Designing a helical binder for a Sporocytophaga DUF7793 protein

A glycine, with no side chain to fill the space above it, lies among tyrosines and leucines on a helix of the target, a DUF7793 domain-containing protein from Sporocytophaga. A 94-residue minibinder is modelled with two helices across this patch and the neighboring loops. All structures and changes in binding described here are computed, not measured.

Target sequence: MVEKKMIKNSFFENEFAEFWIEDGILMEVFKPEVTSLTPQVAKRVIEDRLKVSNGVTMPLFVDFANLKSVDNETRRLFSSAHSLQYISASAFLMHSYVAFYGGRLYLLLDKPKVKTELFRTKSRAIEWLNAHKK

Starting binder: MEEEKEEEIEEIERQLKELKEVLKIFSKQYRLMISAIELLMEEIEKETDNPDDDEEYKEAKEDKKFYKKQYKDIVKDASEKIKKYKKKLKKLRK

Folding the sequences together gives this model.
């Protein structure tokens, strides 16, 4: 029997982000103090996300919080086949218009293998992911 | 054959138009953000004898430097992609 509160399945956190599964969507939420990522940090986030996936393919929601930008190596790691191997679709929450349109440019420049869309609100991102579940 | 070529031209034109439109909006948003950072820095300069010792000023200065580099890099990559699309269109047209 599930508790009254929303239950976060498979919760995990490291120094940079929180991960859990909510209604069949893998949630990845960066902590507010994280404003930049290095390739080494990106590898940690990817490996910990893969542990939470546990070989199950599902949609991914990412809230970048206060992350300003990432360098090209870090972006390449997140878009790699290894990183995306259990992700059916991705929705990214962007907290500023500069981040949103910057992300749009990167998607136009280097289209990911997994269907990816950007949003300014969590509710629209989740709605879109639910529509792209199988 | 001619239909397949025309469809490819239309797709590239669509991608080129979207890329140009998004780049224009991004540039506008970037300029607005930089202006806001500069206004904050100016306000601190008026209130502080040693702005370089102010933590908020130091952070704003680093943010401005970071975002200027980001802008330069992404505009360069977008400009290169626009050039490639234009070259491809030229080859596909008689």
């Amino acid at each position: 029997m599930v508790e009254k509160k929303m239950i976060k399945n498979s919760f995990f956190e490291n120094e940079f982000a929180e991960f859990w599964i909510e209604d069949g969507i893998l949630m990845e939420v960066f902590k507010p103090e994280v404003t930049s990522l290095t390739p080494q940090v990106a590898k940690r986030v990817i490996e910990d996300r893969l542990k939470v996936s546990n070989g199950v393919t599902m949609p991914l929601f990412v809230d970048f919080a206060n992350l300003k930008s990432v360098d090209n190596e870090t972006r390449r790691l997140f878009s790699s086949a290894h990183s995306l191997q259990y992700i059916s679709a991705s929705a990214f929450l962007m907290h500023s218009y500069v981040a949103f349109y910057g992300g749009r440019l990167y998607l136009l420049l280097d289209k990911p293998k997994v269907k990816t869309e950007l949003f300014r609100t969590k509710s629209r991102a989740i709605e879109w992911l639910n529509a792209h579940k199988k | 054959m001619e239909e397949e070529k025309e469809e490819e031209i239309e797709e590239i034109e669509r991608q080129l138009k979207e890329l140009k439109e998004v780049l224009k909006i991004f540039s506008k948003q970037y300029r607005l953000m930089i202006s806001a950072i500069e206004l904050l820095m100016e306000e601190i300069e008026k209130e502080t004898d040693n702005p370089d010792d102010d933590e908020e000023y130091k952070e704003a200065k680093e943010d401005k430097k970071f975002y200027k580099k980001q802008y330069k890099d992404i505009v360069k990559d977008a400009s290169e992609k626009i050039k490639k699309y234009k070259k491809k269109l030229k080859k596909l047209r008689k």

Each mutant carries swaps in the binder and is compared with the parent sequence, meaning the best design up to that point.

1. What does Asp73Thr + Ile74Leu + Lys81Arg, all in helix 2, do? It is predicted to improve binding and becomes the parent sequence. Leu74 covers the target's Gly102, Leu105 and Tyr106, as isoleucine did, and Thr73 gains a faint contact with target Asn72. Arg81 keeps lysine's contact with target Leu109 and adds a hydrogen bond to its backbone. That bond is a plausible source of the gain, though the swaps are not separated.

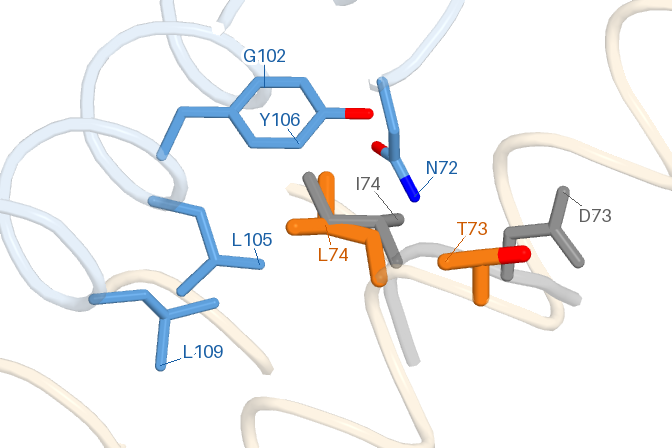
Ile74Leu and Asp73Thr near target Asn72, Gly102 and Leu105, with old side chains gray, new ones orange and target residues blue. Here and below, any dashes link polar atoms that lie close in one sampled model; a bond that most other predictions lack is treated as absent in the text.

2. How does Tyr30Asn in helix 1 fare with Phe66Tyr + Tyr67Leu in helix 2? Predicted binding is much weaker, so the parent stays. Position 30 only grazes target Val98 either way, and Tyr66 adds target Lys68 to its Ser69 contact. Leu67 loses tyrosine's hold on Lys68 and merely brushes Val98, suggesting that a broad ring suits this spot better.

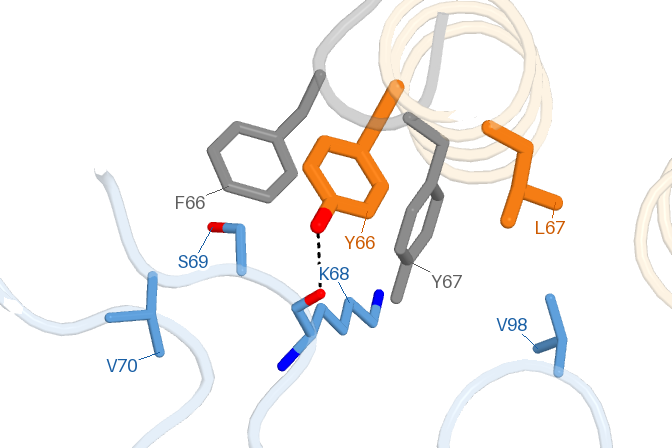
Phe66Tyr and Tyr67Leu beside target Lys68, Ser69 and Val98.

3. What follows from Leu23Gln + Phe26Glu in helix 1 and Asp63Pro in helix 2? The calculation strongly disfavors this mutant and cannot place it reliably. In the parent, Leu23 touches target Leu105, Phe26 covers target Val98, Tyr101, Gly102 and Leu105, and Asp63 pairs with target Lys68. Polar groups probably suit that oily patch poorly, and proline can distort a helix.

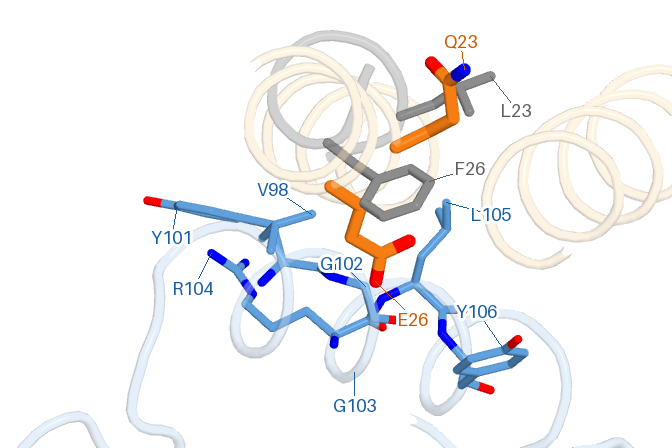
Phe26Glu and Leu23Gln, laid onto the parent's pose, near target Val98, Tyr101, Gly102 and Leu105.

4. Does Phe66Leu + Leu74Arg + Ala78Leu, along helix 2, help or hurt? It is expected to hurt greatly, and no dependable complex emerges. The parent's Phe66 meets target Ser69, while its Ala78 just reaches target Leu109. Arginine at 74 would bring a charge onto the target's Gly102 and Leu105, a likely cost, and leucine at 78 might add crowding.

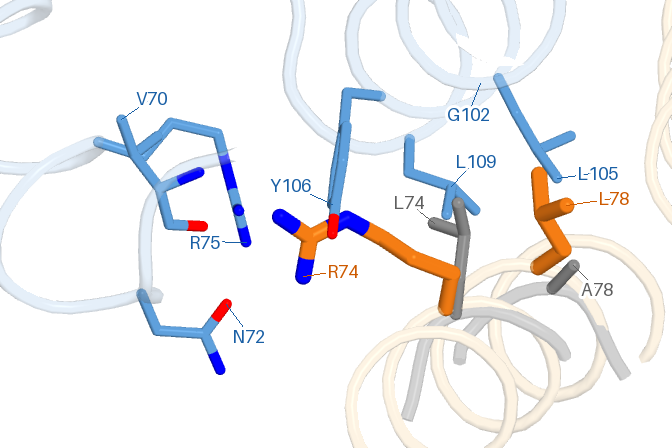
Leu74Arg and Ala78Leu, laid onto the parent's pose, near target Gly102, Leu105, Tyr106 and Leu109.

5. What about Glu18Arg + Phe26Met in helix 1? Predicted affinity is far lower, with the binder's placement uncertain. Glu18 lies against target Leu108 and forms a salt bridge with target Arg104, which another arginine would tend to repel. Methionine is hydrophobic but lacks the flat ring that Phe26 sets over target Gly102. Either change could be responsible.

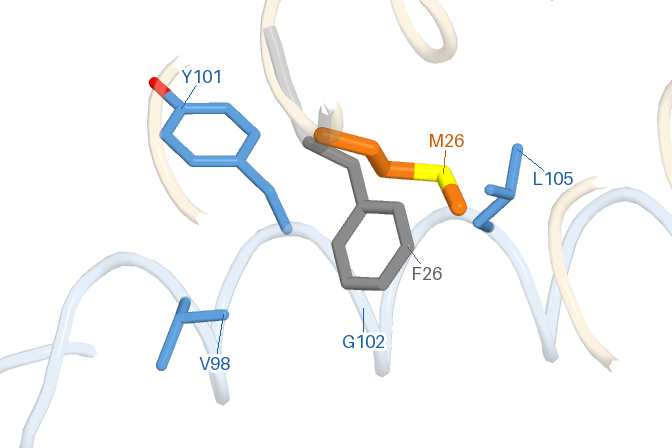
Phe26Met, laid onto the parent's pose, over target Val98, Tyr101, Gly102 and Leu105.

6. How does Glu18Met + Leu19Arg in helix 1, with Asp77Glu in helix 2, compare? It is predicted to impair binding severely and yields no trustworthy arrangement. Methionine cannot pair with target Arg104, and arginine puts a charge where Leu19 meets target Leu108. Asp77 only skims target Leu109, so the helix 1 swaps seem likelier causes.

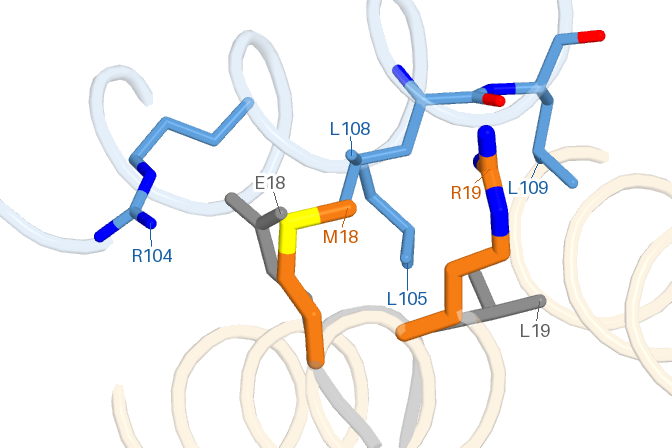
Glu18Met and Leu19Arg, laid onto the parent's pose, near target Arg104 and Leu108.

7. What happens with Glu18Leu in helix 1 and Glu59Asp + Leu74Arg in helix 2? Predicted binding is far weaker, and the docking is unresolved. Glu59 has no steady target contact to lose. The others remove the partner of target Arg104 and again aim a charge at target Leu105, so both are suspects.

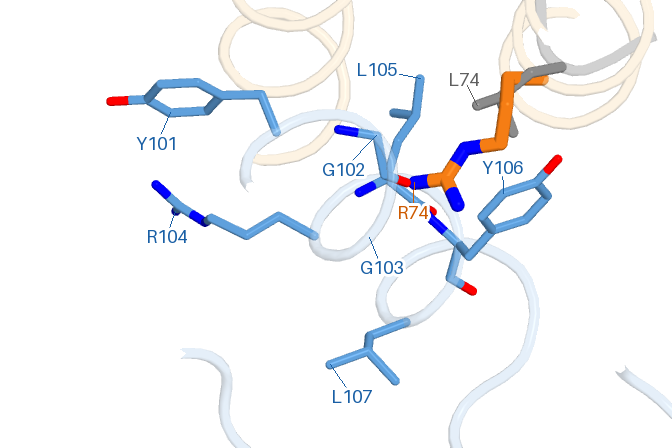
Leu74Arg, laid onto the parent's pose, near target Gly102, Leu105 and Tyr106.

8. What is the effect of Ile25Leu in helix 1, Glu56Ala in helix 2 and Lys94Ala at the tail? It is expected to help, and all three swaps enter the parent sequence. Leu25 rests on target Tyr101 just as isoleucine did, while positions 56 and 94 make no steady target contact before or after. The contacts do not explain the gain, although leucine and alanine both generally suit helices.

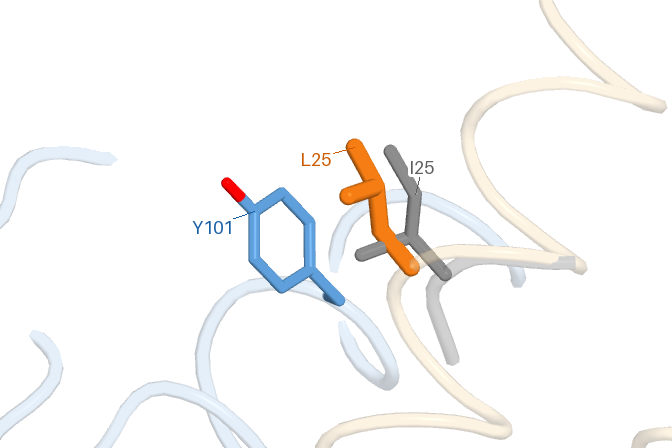
Ile25Leu against target Tyr101.

9. How does Val22Glu in helix 1 fare with Tyr67His in helix 2? The calculation disfavors it by a wide margin. Glu22 keeps target Leu108 and forms a salt bridge with target Arg104, but binder Glu18 loses its own, and valine's contacts with target Tyr101 and Leu105 vanish. His67 hardly reaches target Lys68, which tyrosine leaned on. Trading hydrophobic contact for a relocated salt bridge looks like a poor exchange.

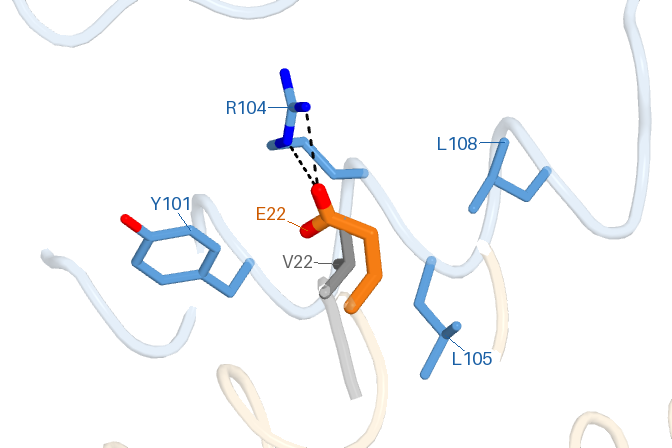
Val22Glu among target Tyr101, Arg104, Leu105 and Leu108.

10. Does Leu23Trp + Gln29Glu in helix 1 change the picture? Predicted affinity is lower, and the parent stands. Despite its size, Trp23 makes less contact with target Leu105 than leucine did. Glu29 keeps glutamine's contacts with target Tyr97, Val98 and Tyr101 but brings a charge to them. New hydrogen bonds from binder Asp77 and Tyr85 to target Asn72 and Lys111, respectively, apparently fail to compensate.

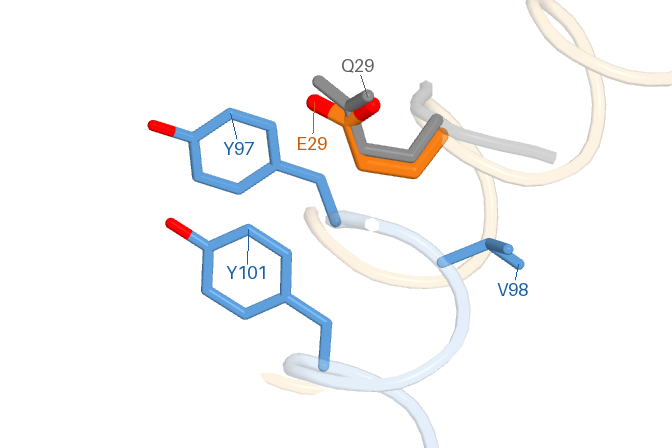
Gln29Glu beside target Tyr97, Val98 and Tyr101.

11. What comes of Leu19Phe + Leu23Phe in helix 1 and Leu74Gln in helix 2? The mutant is expected to hurt binding badly and has no reliable modelled position. Rings replace the leucines facing target Leu108 and Leu105, and a polar amide replaces the one over target Gly102. Crowding or burial of that amide could account for the result.

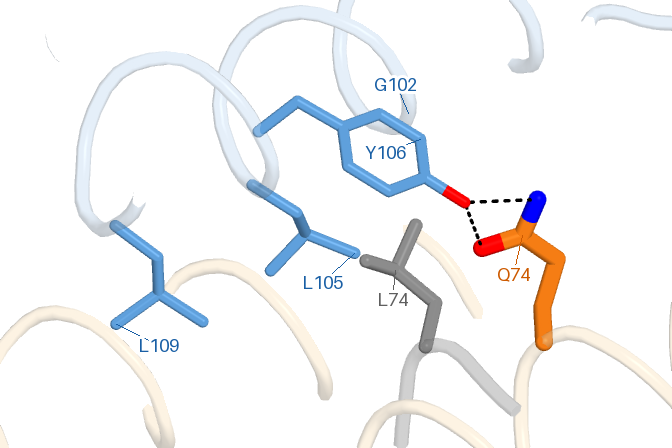
Leu74Gln near target Gly102, Leu105, Tyr106 and Leu109.

12. What about Leu23Met + Leu25Tyr in helix 1 with Phe66Gln in helix 2? Predicted binding is about the same, so the parent is retained. Met23 keeps target Leu105, and Tyr25 keeps target Tyr101. Gln66 leaves the target's Lys68 and Ser69 to hydrogen-bond with its Thr35. Binder Glu18 loses its salt bridge while binder Asp77 gains one with target Arg75, so gains and losses may cancel.

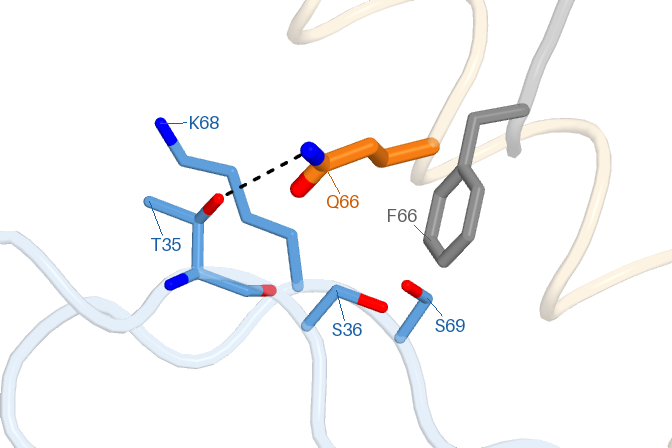
Phe66Gln near target Thr35, Ser36, Lys68 and Ser69.

13. How does Met33Arg in helix 1 do alongside Leu74Lys + Arg81Lys in helix 2? It is predicted to impair binding sharply. Arg33 only brushes target Ser96 and Val98, where methionine sat firmly on Val98. Lys74 keeps target Gly102 and Tyr106 but loses Leu105. Lys81 still touches target Leu109, without arginine's hydrogen bonds to the backbone there and at Leu108. Each loss may contribute.

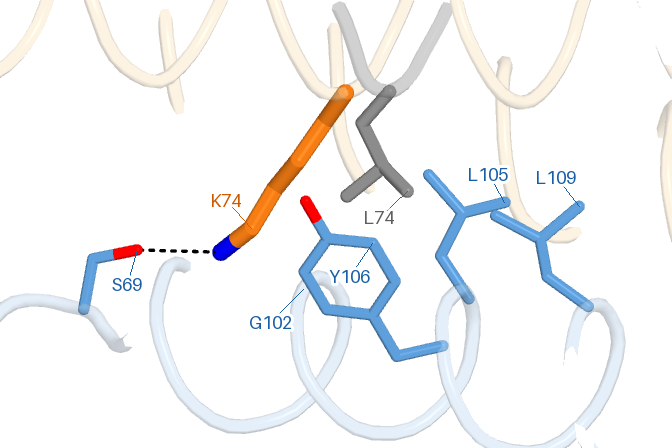
Leu74Lys near target Gly102, Leu105 and Tyr106.

14. What does Leu19Phe + Val22Ile + Leu23Tyr, all in helix 1, do? Predicted affinity is much lower, and the binder cannot be positioned with confidence. Every swap enlarges a side chain facing the target's Leu105 or Leu108. Val22 also fits against target Tyr101 and Arg104, so the combined bulk may be too much.

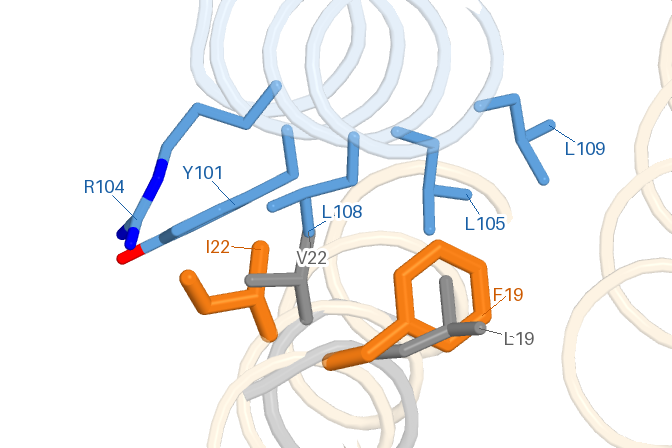
Val22Ile and Leu19Phe, laid onto the parent's pose, near target Arg104, Leu105 and Leu108.

15. And Leu19Phe in helix 1 with Tyr67Trp in helix 2? Predicted binding is essentially unchanged, and neither swap is kept. Phe19 holds target Leu108 and also reaches Leu109, while Trp67 trades target Lys68 for Ser69 and Val98. Phenylalanine therefore seems tolerable at 19, which points toward its companion swaps in mutants 11 and 14.

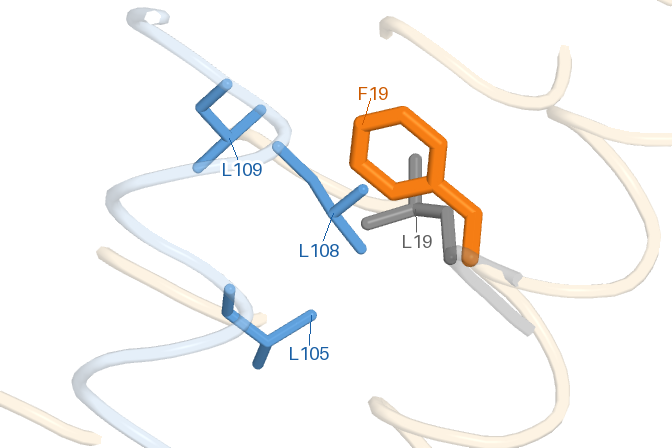
Leu19Phe beside target Leu105, Leu108 and Leu109.

16. What results from Gln29Ser in helix 1 and Phe66Tyr in helix 2? The calculation favors this mutant, which becomes the parent sequence. The smaller Ser29 keeps target Tyr97 and Val98 but releases Tyr101. Tyr66 shifts from the target's Lys68 and Ser69 to its Ser36. Binder Met33 and Gln70 gain contacts with target Lys68 and Asp71, respectively, while binder Asp63 loses its salt bridge to Lys68. The binder may settle better against the loops, though neither swap can be credited alone.

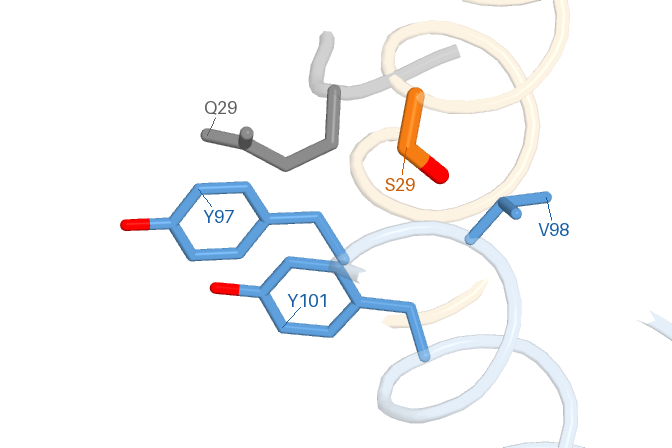
Gln29Ser beside target Tyr97, Val98 and Tyr101.

The best design overall is mutant 16, which also inherits the swaps of mutants 1 and 8. Its modelled interface is confident, and its predicted binding is far stronger than the starting binder's.

Final binder: MEEEKEEEIEEIERQLKELKEVLKLFSKSYRLMISAIELLMEEIEKETDNPDDDEAYKEAKEDKKYYKKQYKTLVKDASERIKKYKKKLKKLRA

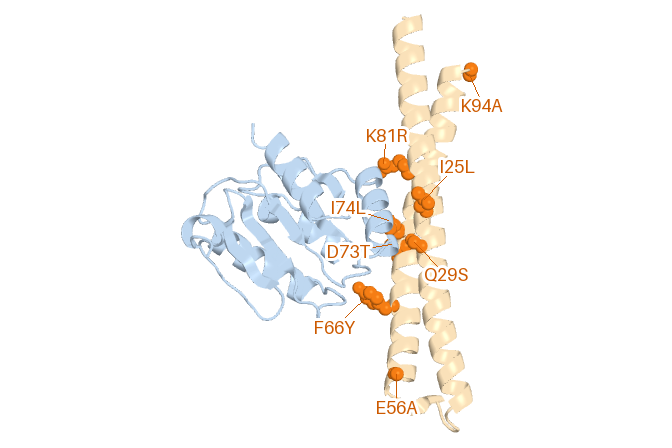
The final complex, with the target pale blue, the binder pale orange and side chains that differ from the start as orange spheres.

What does this target want? The predictions favor a hydrophobic center, with binder Phe26 and Leu74 over the target's Gly102 and Leu105, compact Val22 beside them, and leucine or methionine at 23. Binder Leu19, Leu25 and Met33 extend this surface to target Leu108, Tyr101 and Val98, and positions 19 and 25 appear to accept rings.

At the rim, the predictions favor binder Glu18 opposite target Arg104, Arg81 hydrogen-bonding to the target backbone at Leu108 and Leu109, and small Ser29 by target Tyr97. Toward the target's loops they favor Tyr66 and a large aromatic at 67, with Gln70 against target Ser69 and Asp71.

They disfavor mutants with charged or polar side chains at binder positions 22, 26 or 74, arginine at 19 or 33, a ring at 23, or a smaller residue at 67. Since every swap came with others, these preferences are inferences from combinations.